Varying a minibinder against a Campylobacter HTH domain protein

The site on this Campylobacter helix-turn-helix (HTH) domain protein posed a mixed chemical problem: a strand edge offering backbone hydrogen bonds lay beside greasy side chains and a partly polar loop. The starting 71-residue binder met it with its second strand and its helix. All structures and binding effects described here were computed, not measured.

Target: MDPKDFLASHDIAPTALRVQIVQILSEKKCPVSYDELVEQTGANKTTIYRNIALLEEKNLIITSENNHKSFYELTDGAKAYFVCESCHKMEEISMPALSQKNVKSVLVRGLCEKCGG

Starting binder: QPSSIFLLNLNFTKKESKSGKRRRQAVEVRFSERPSEAAARRVAAELADFLIREFGLDGPEEYEERLRRLQ

The two are predicted to dock like this:
Amino acid sequence: MDPKDFLASHDIAPTALRVQIVQILSEKKCPVSYDELVEQTGANKTTIYRNIALLEEKNLIITSENNHKSFYELTDGAKAYFVCESCHKMEEISMPALSQKNVKSVLVRGLCEKCGG
Amino acid sequence: QPSSIFLLNLNFTKKESKSGKRRRQAVEVRFSERPSEAAARRVAAELADFLIREFGLDGPEEYEERLRRLQ
Repeated sequence: MDPKDFLASHDIAPTALRVQIVQILSEKKCPVSYDELVEQTGANKTTIYRNIALLEEKNLIITSENNHKSFYELTDGAKAYFVCESCHKMEEISMPALSQKNVKSVLVRGLCEKCGG
Repeated sequence: QPSSIFLLNLNFTKKESKSGKRRRQAVEVRFSERPSEAAARRVAAELADFLIREFGLDGPEEYEERLRRLQ
């Protein structure tokens, strides 16, 4: 996953910090704590909090509590693809921000640029 | 159930700015559980907004008709 494309596809400006946060969350397959995000990014807690709140508002992360600490993970597992109806090539695209957690996939069909799209 | 997948099929139109021709852009959404009508409408609206921005769709009017075909 490209963090810049991920953020842009959800109408979030891909600042360097936001890219870092998404990259950390994407690479870890387990929830990541506030303190770990602060440590790995070098940003202050208030700045991390604001960006986490933005991602949470956009439904891009899942928040959990463990031992009185907040943990975060990307809403991962759902994938979006484009499939060209002419050449049948399939490409992963940025997942739209969806409010429903039971979406497994989004598949967009059309013509790619090469085939006249 | 592992074999239970619920599909929402949406068809949007895209008008090419130079030619004026309308092109179909189909979207298939797979759900793990049957969505409520309200949930399906919300997903369709979110997808319409996304597709307008990313793929240049003409507008949302056709997605409402397609919601009636929720499977």

All changes were made in the binder, and residues of the partner chain are marked as the target's.

1. S32Q/A39L/E46F changed a loop serine that hydrogen-bonded to target N102, a helix alanine against target Q100, and a helix glutamate that hydrogen-bonded to target S99. Predicted affinity went down. The mutant had no reliable docking position. Phenylalanine could not have kept the glutamate's hydrogen bonds, but no single change could be blamed.

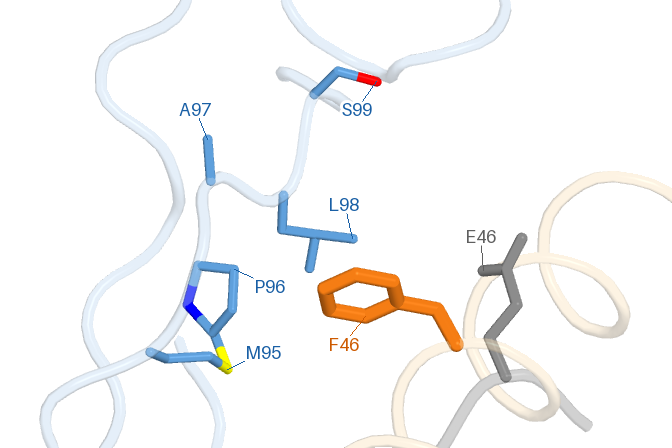
E46F near target P96, L98 and S99, with the old side chain gray, the new one orange and target residues blue. Each close-up shows one of several predicted models, with close polar atoms joined by dashes; the discussion ignores those that don't recur across predictions.

2. V29K replaced a second-strand valine that rested against target V103. Against the current lead, still the starting binder, computed affinity was far lower. No dependable binding arrangement emerged, plausibly because a long, charged side chain suited this hydrophobic contact poorly.

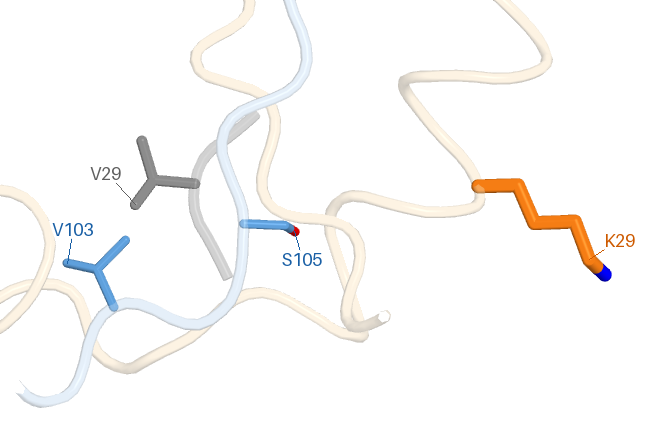
V29K in an overlay with target V103 and S105.

3. K14A shortened a first-strand lysine that only grazed target G117. In the prediction, this seemed to help binding greatly. A14 made no lasting target contact, but Q25 gained a hydrogen bond to the target R109 backbone, E28 packed against target L107, and F55 reached target V108. The effect was presumably indirect, and the mutant became the current lead.

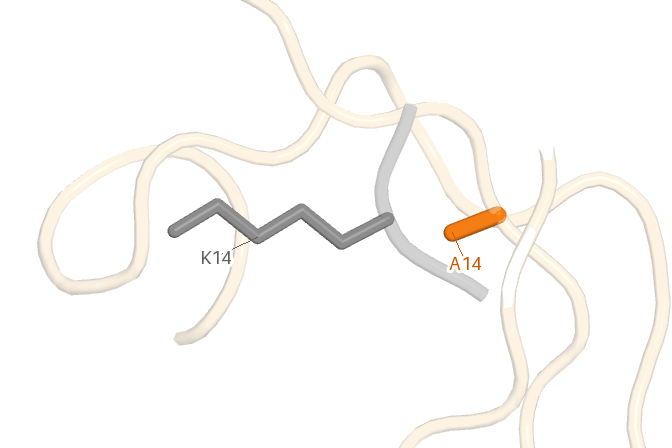
K14A in an overlay, with no target residue near enough to draw.

4. E28D shortened a second-strand glutamate that paired with the target L107 backbone, lay against target L107 and R109, and formed a salt bridge with that arginine. The model expected binding to fall sharply. D28 kept the backbone bond and salt bridge but lost the packing, while Q25 and F55 also lost contacts. In this lead, the extra methylene apparently supplied useful surface.

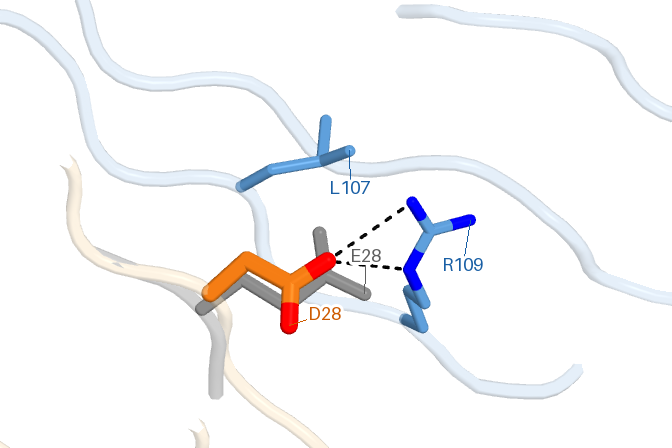
E28D beside target L107 and R109.

5. E46K reversed the charge of the helix residue that touched target L98 and hydrogen-bonded to both the backbone and side chain of target S99. Predicted affinity dropped steeply. K46 retained only the L98 contact, and E28 lost its salt bridge. The target serine probably favored a carboxylate acceptor, which lysine could not provide.

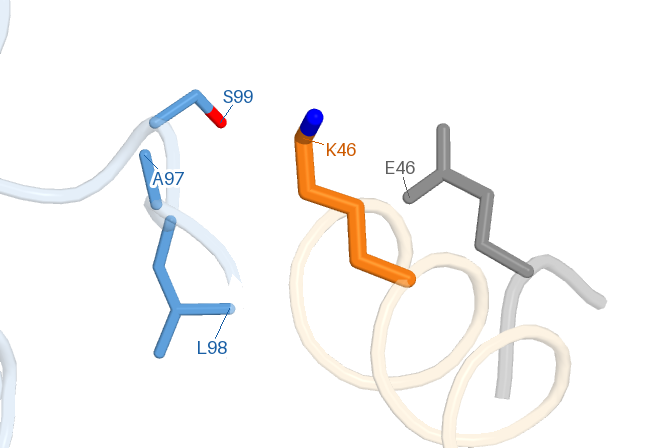
E46K beside target A97, L98 and S99.

6. E28D/R30K/E46H altered the strand glutamate beside target R109, a strand arginine paired with the backbone of target K104 and S105, and the helix partner of target S99. Computed affinity was much lower than the current lead's. K30 preserved the pairing, but D28 lost its packing and H46 made no bonds to S99. Either loss could have contributed.

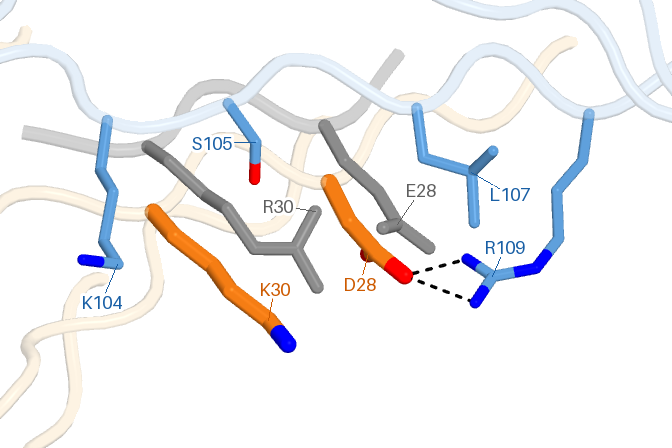
R30K and E28D along target K104, S105, L107 and R109.

7. Q25L/A26T/F31L changed the second strand, where Q25 and A26 hydrogen-bonded to the target R109 backbone and F31 touched target N102 and V103. The combination seemed to help modelled binding. L25 made only glancing contacts, T26 kept the pairing, and L31 stayed on V103. R23 gained a bond to the target L111 backbone and V43 reached target L98, while E28 lost its salt bridge and its packing on target L107. No change could be credited individually, and all were carried into the current lead.

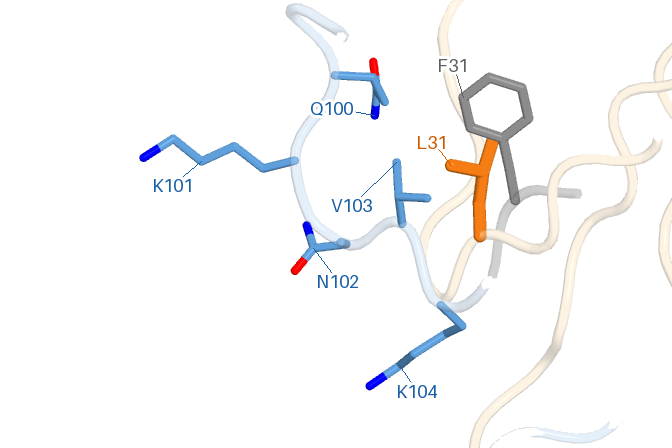
F31L beside target Q100 through K104.

8. T26Y/L31W/F50Y enlarged strand residues facing target R109 and V103, plus a helix phenylalanine lying on target I93, S94 and P96. Binding was expected to weaken greatly. Yet Y26 added packing on R109, W31 spread onto target Q100 and N102, and Y50 hydrogen-bonded to the S94 backbone. These richer contacts did not explain the loss.

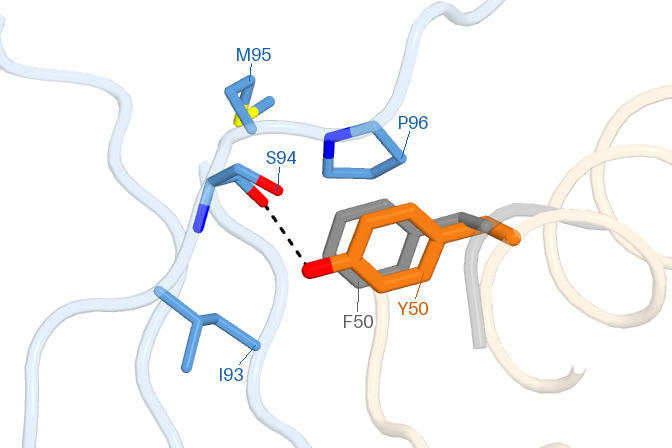
F50Y against target I93, S94, M95 and P96.

9. P2K/E33F/L51W replaced a loop proline with no persistent target contact, a loop glutamate hydrogen-bonded to target N102, and a helix leucine on target V108. Predicted affinity went far down. K2 stayed unengaged, F33 bonded to N102 through its backbone, and W51 also reached target I93. F55 lost its contact with V108, suggesting crowding by the tryptophan, though this was not tested alone.

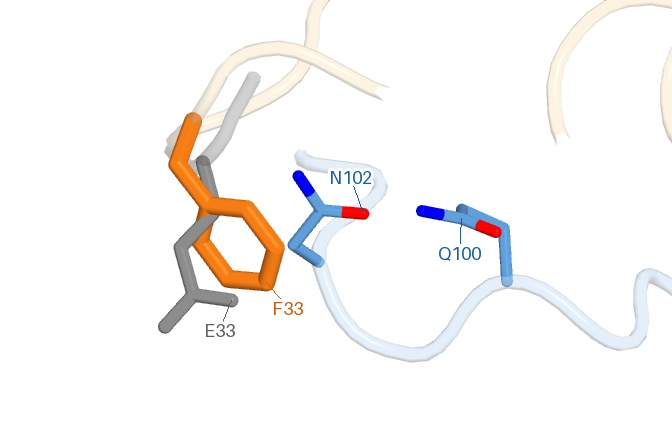
E33F near target Q100 and N102.

10. T26L/S32W/E46W changed the strand partner of target R109, the loop serine at target N102 and K104, and the glutamate bonded to target S99. Modelled affinity was far below the current lead's. L26 and W32 kept their backbone pairing, while W46 lay on target M95, P96 and L98 without bonding to S99. Added hydrophobic contact may have been a poor trade for those bonds, although the other changes confounded this.

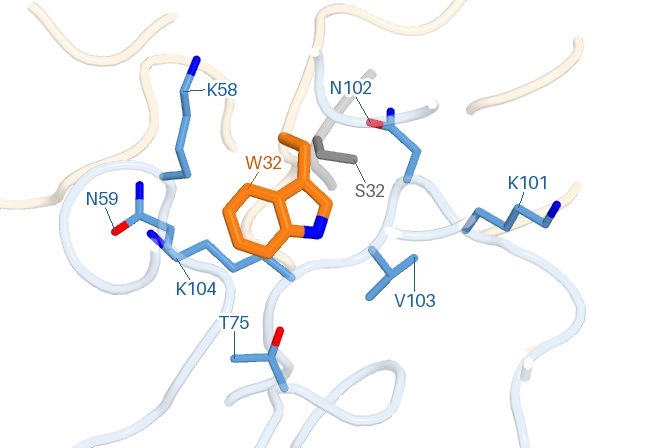
S32W with nearby target residues including N102, V103 and K104.

11. F50W enlarged the helix ring resting on target I93, S94 and P96. It seemed not to matter for predicted binding. W50 reached target V106 and V108 and hydrogen-bonded to the S94 backbone, while L47 lost contact with P96. The patch apparently accepted either ring, and F50 was retained.

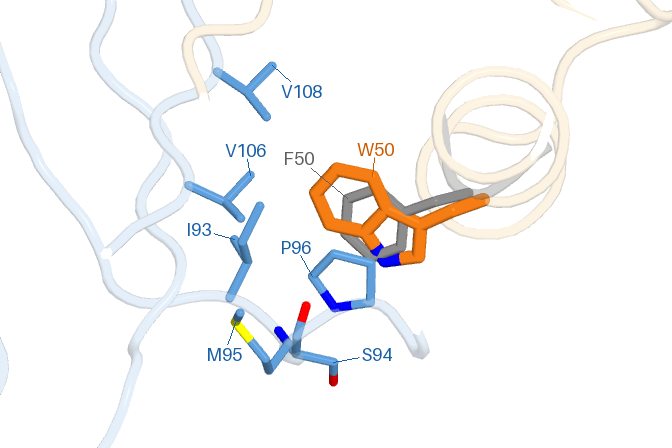
F50W among target I93, S94, P96, V106 and V108.

12. S3G removed a loop side chain that brushed target E57. The model expected binding to hold. G3 had no sustained target contact, so the serine had probably contributed little, and the current lead was kept.

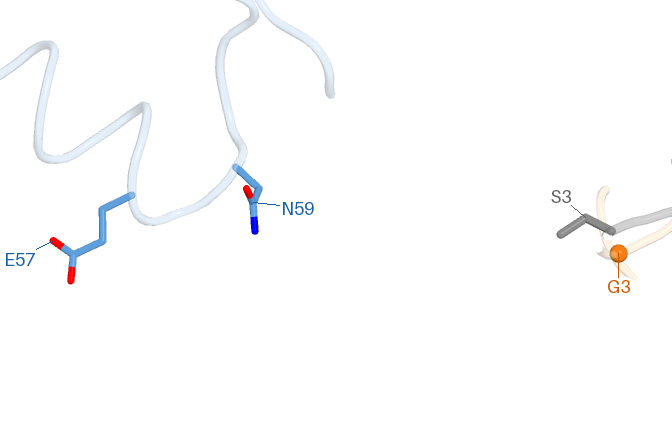
S3G near target E57 and N59.

13. K21R/E28D/F50W changed a strand lysine skimming target G117, the glutamate now held only by backbone pairing with target L107, and the ring on target P96. Predicted affinity stayed about the same. R21 made no lasting contact, D28 formed a salt bridge with target R109, and W50 again reached target V106 and V108. The combination appeared tolerated but was not adopted.

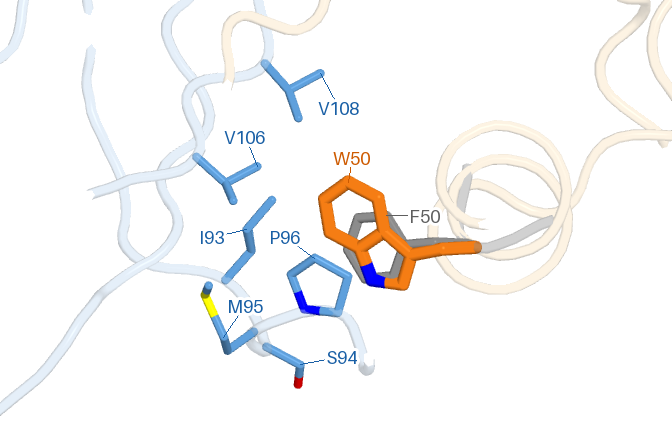
F50W in this combination, with target I93, P96, V106 and V108.

14. K21R/L25I/L47P altered strand residues in light contact with target G117 and V108, respectively, and a helix leucine on target P96 and L98. Computed affinity was much lower. R21 and I25 remained marginal, P47 touched target M95 and L98, and V43, F50 and F55 all lost contacts. Proline, lacking an amide hydrogen, may have distorted the helix, though its effect was not isolated.

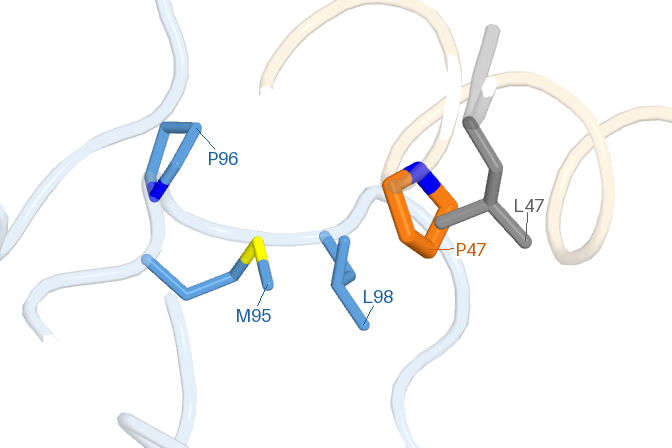
L47P beside target M95, P96 and L98.

15. E28D was tried alone again, in a lead whose E28 only paired with the target L107 backbone. It seemed to leave modelled binding unchanged and was not kept. D28 preserved the pairing and added a salt bridge with target R109. Unlike in mutant 4, there was no packing to lose, which may explain the different outcomes.

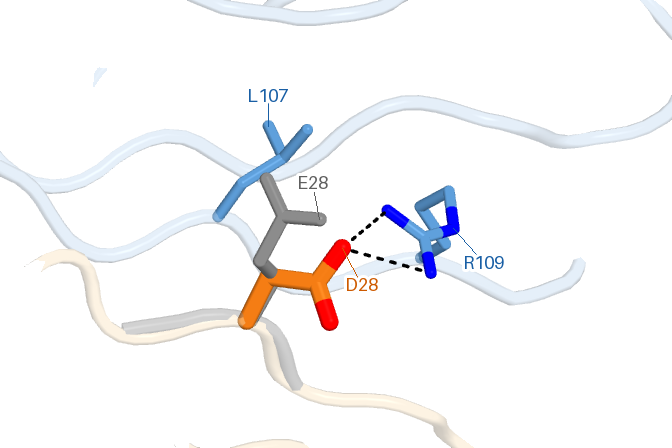
E28D in this background, beside target L107 and R109.

16. L25Q/P35Q/F50M replaced a strand leucine grazing target V108, a loop proline just reaching target Q100, and the helix ring on target I93, S94 and P96. Binding was expected to fall steeply. The mutant could not be placed on the target with confidence. Q25 had been compatible with earlier leads, so losing the ring or the rigid proline seemed likelier causes, neither proven.

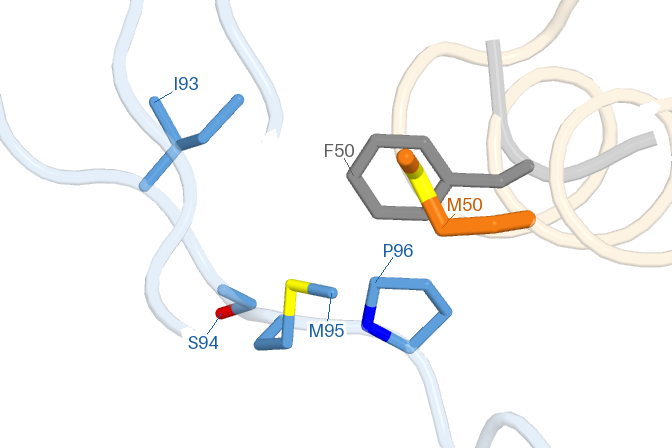
F50M with target I93, S94, M95 and P96.

17. E64L swapped a third-strand glutamate that had no regular contact with the target. Predicted affinity held level. L64 was equally uninvolved, consistent with a position outside the interface, and the current lead stood.

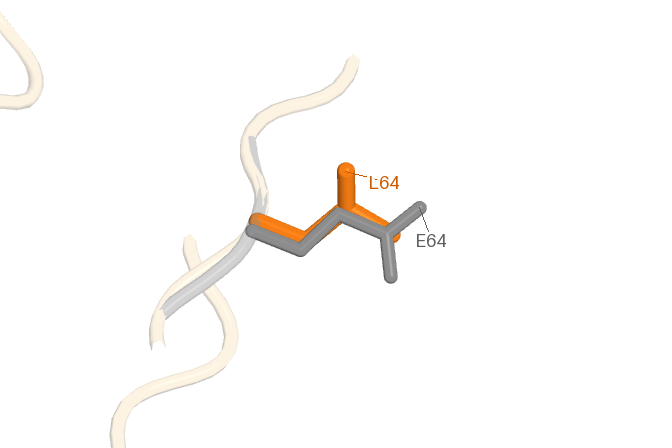
E64L, with no target residue close enough to show.

18. L51R put a charge in place of the helix leucine on target V108. Computed affinity was lower than the current lead's. R51 found no stable partner, and although R24 and E28 gained salt bridges, V43 and F50 lost contacts. The target valine probably needed a nonpolar neighbor.

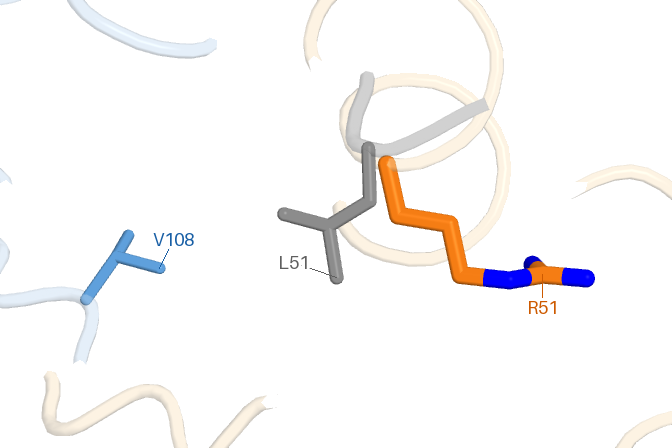
L51R near target V108.

19. R23Q/R42Q/F55L changed a strand arginine touching target L111 and G117, a helix arginine hydrogen-bonded to target S99, and a helix phenylalanine on target F82 and V108. Together they seemed to hurt predicted binding. Q23 kept the bond to the L111 backbone, but Q42 scarcely reached S99, L55 lost its target contacts, and L51 left V108. The shorter side chains probably lacked reach, though their individual effects were unresolved.

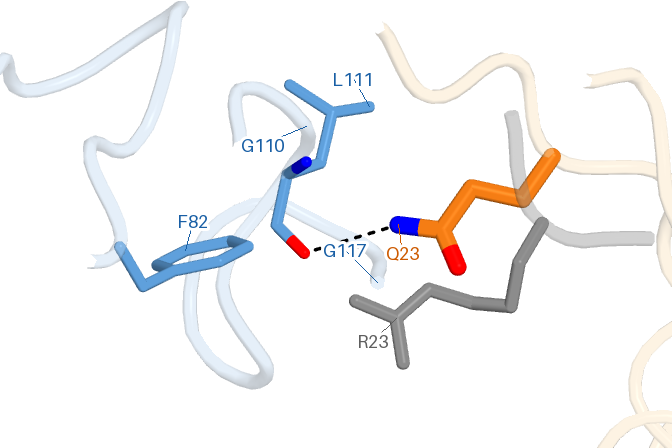
R23Q with target F82, G110, L111 and G117.

The best design was mutant 7, carrying K14A/Q25L/A26T/F31L. Its interface was confidently modelled, and it was predicted to bind far better than the start.

Final binder: QPSSIFLLNLNFTAKESKSGKRRRLTVEVRLSERPSEAAARRVAAELADFLIREFGLDGPEEYEERLRRLQ

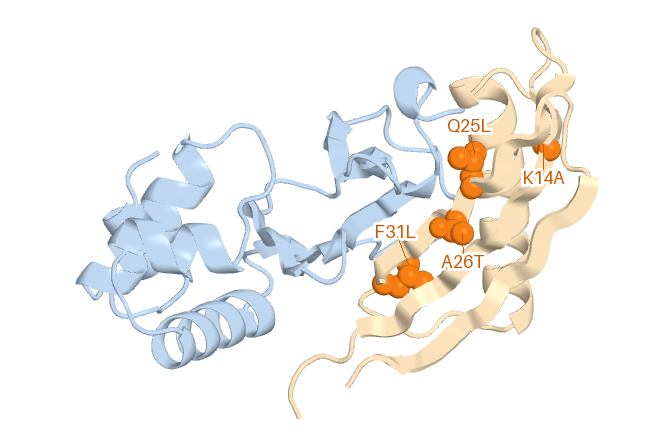
The final complex, with the target pale blue, the binder pale orange and side chains differing from the start as orange spheres.

The predictions favored a binder that continued the target's sheet, with positions 26, 28, 30 and 32 pairing along the backbone from target R109 to N102. Between them, nonpolar V27, V29 and L31 covered target V108 and V103. On the helix, V43, L47, L51 and F55 supplied hydrophobic cover for target L98, P96, V108 and F82, and position 50 accepted phenylalanine or tryptophan over target I93 and P96.

The favored polar contact was E46 with target S99, accompanied by R42, since every mutant that replaced E46 fared worse. Alanine was preferred to lysine at position 14, while aspartate at 28 was tolerated only once the glutamate's packing had gone. The predictions argued against positive charge at 29, 46 or 51 and, less directly, against proline in the helix or several bulky aromatics added at once. Extra contacts alone did not ensure better predicted binding.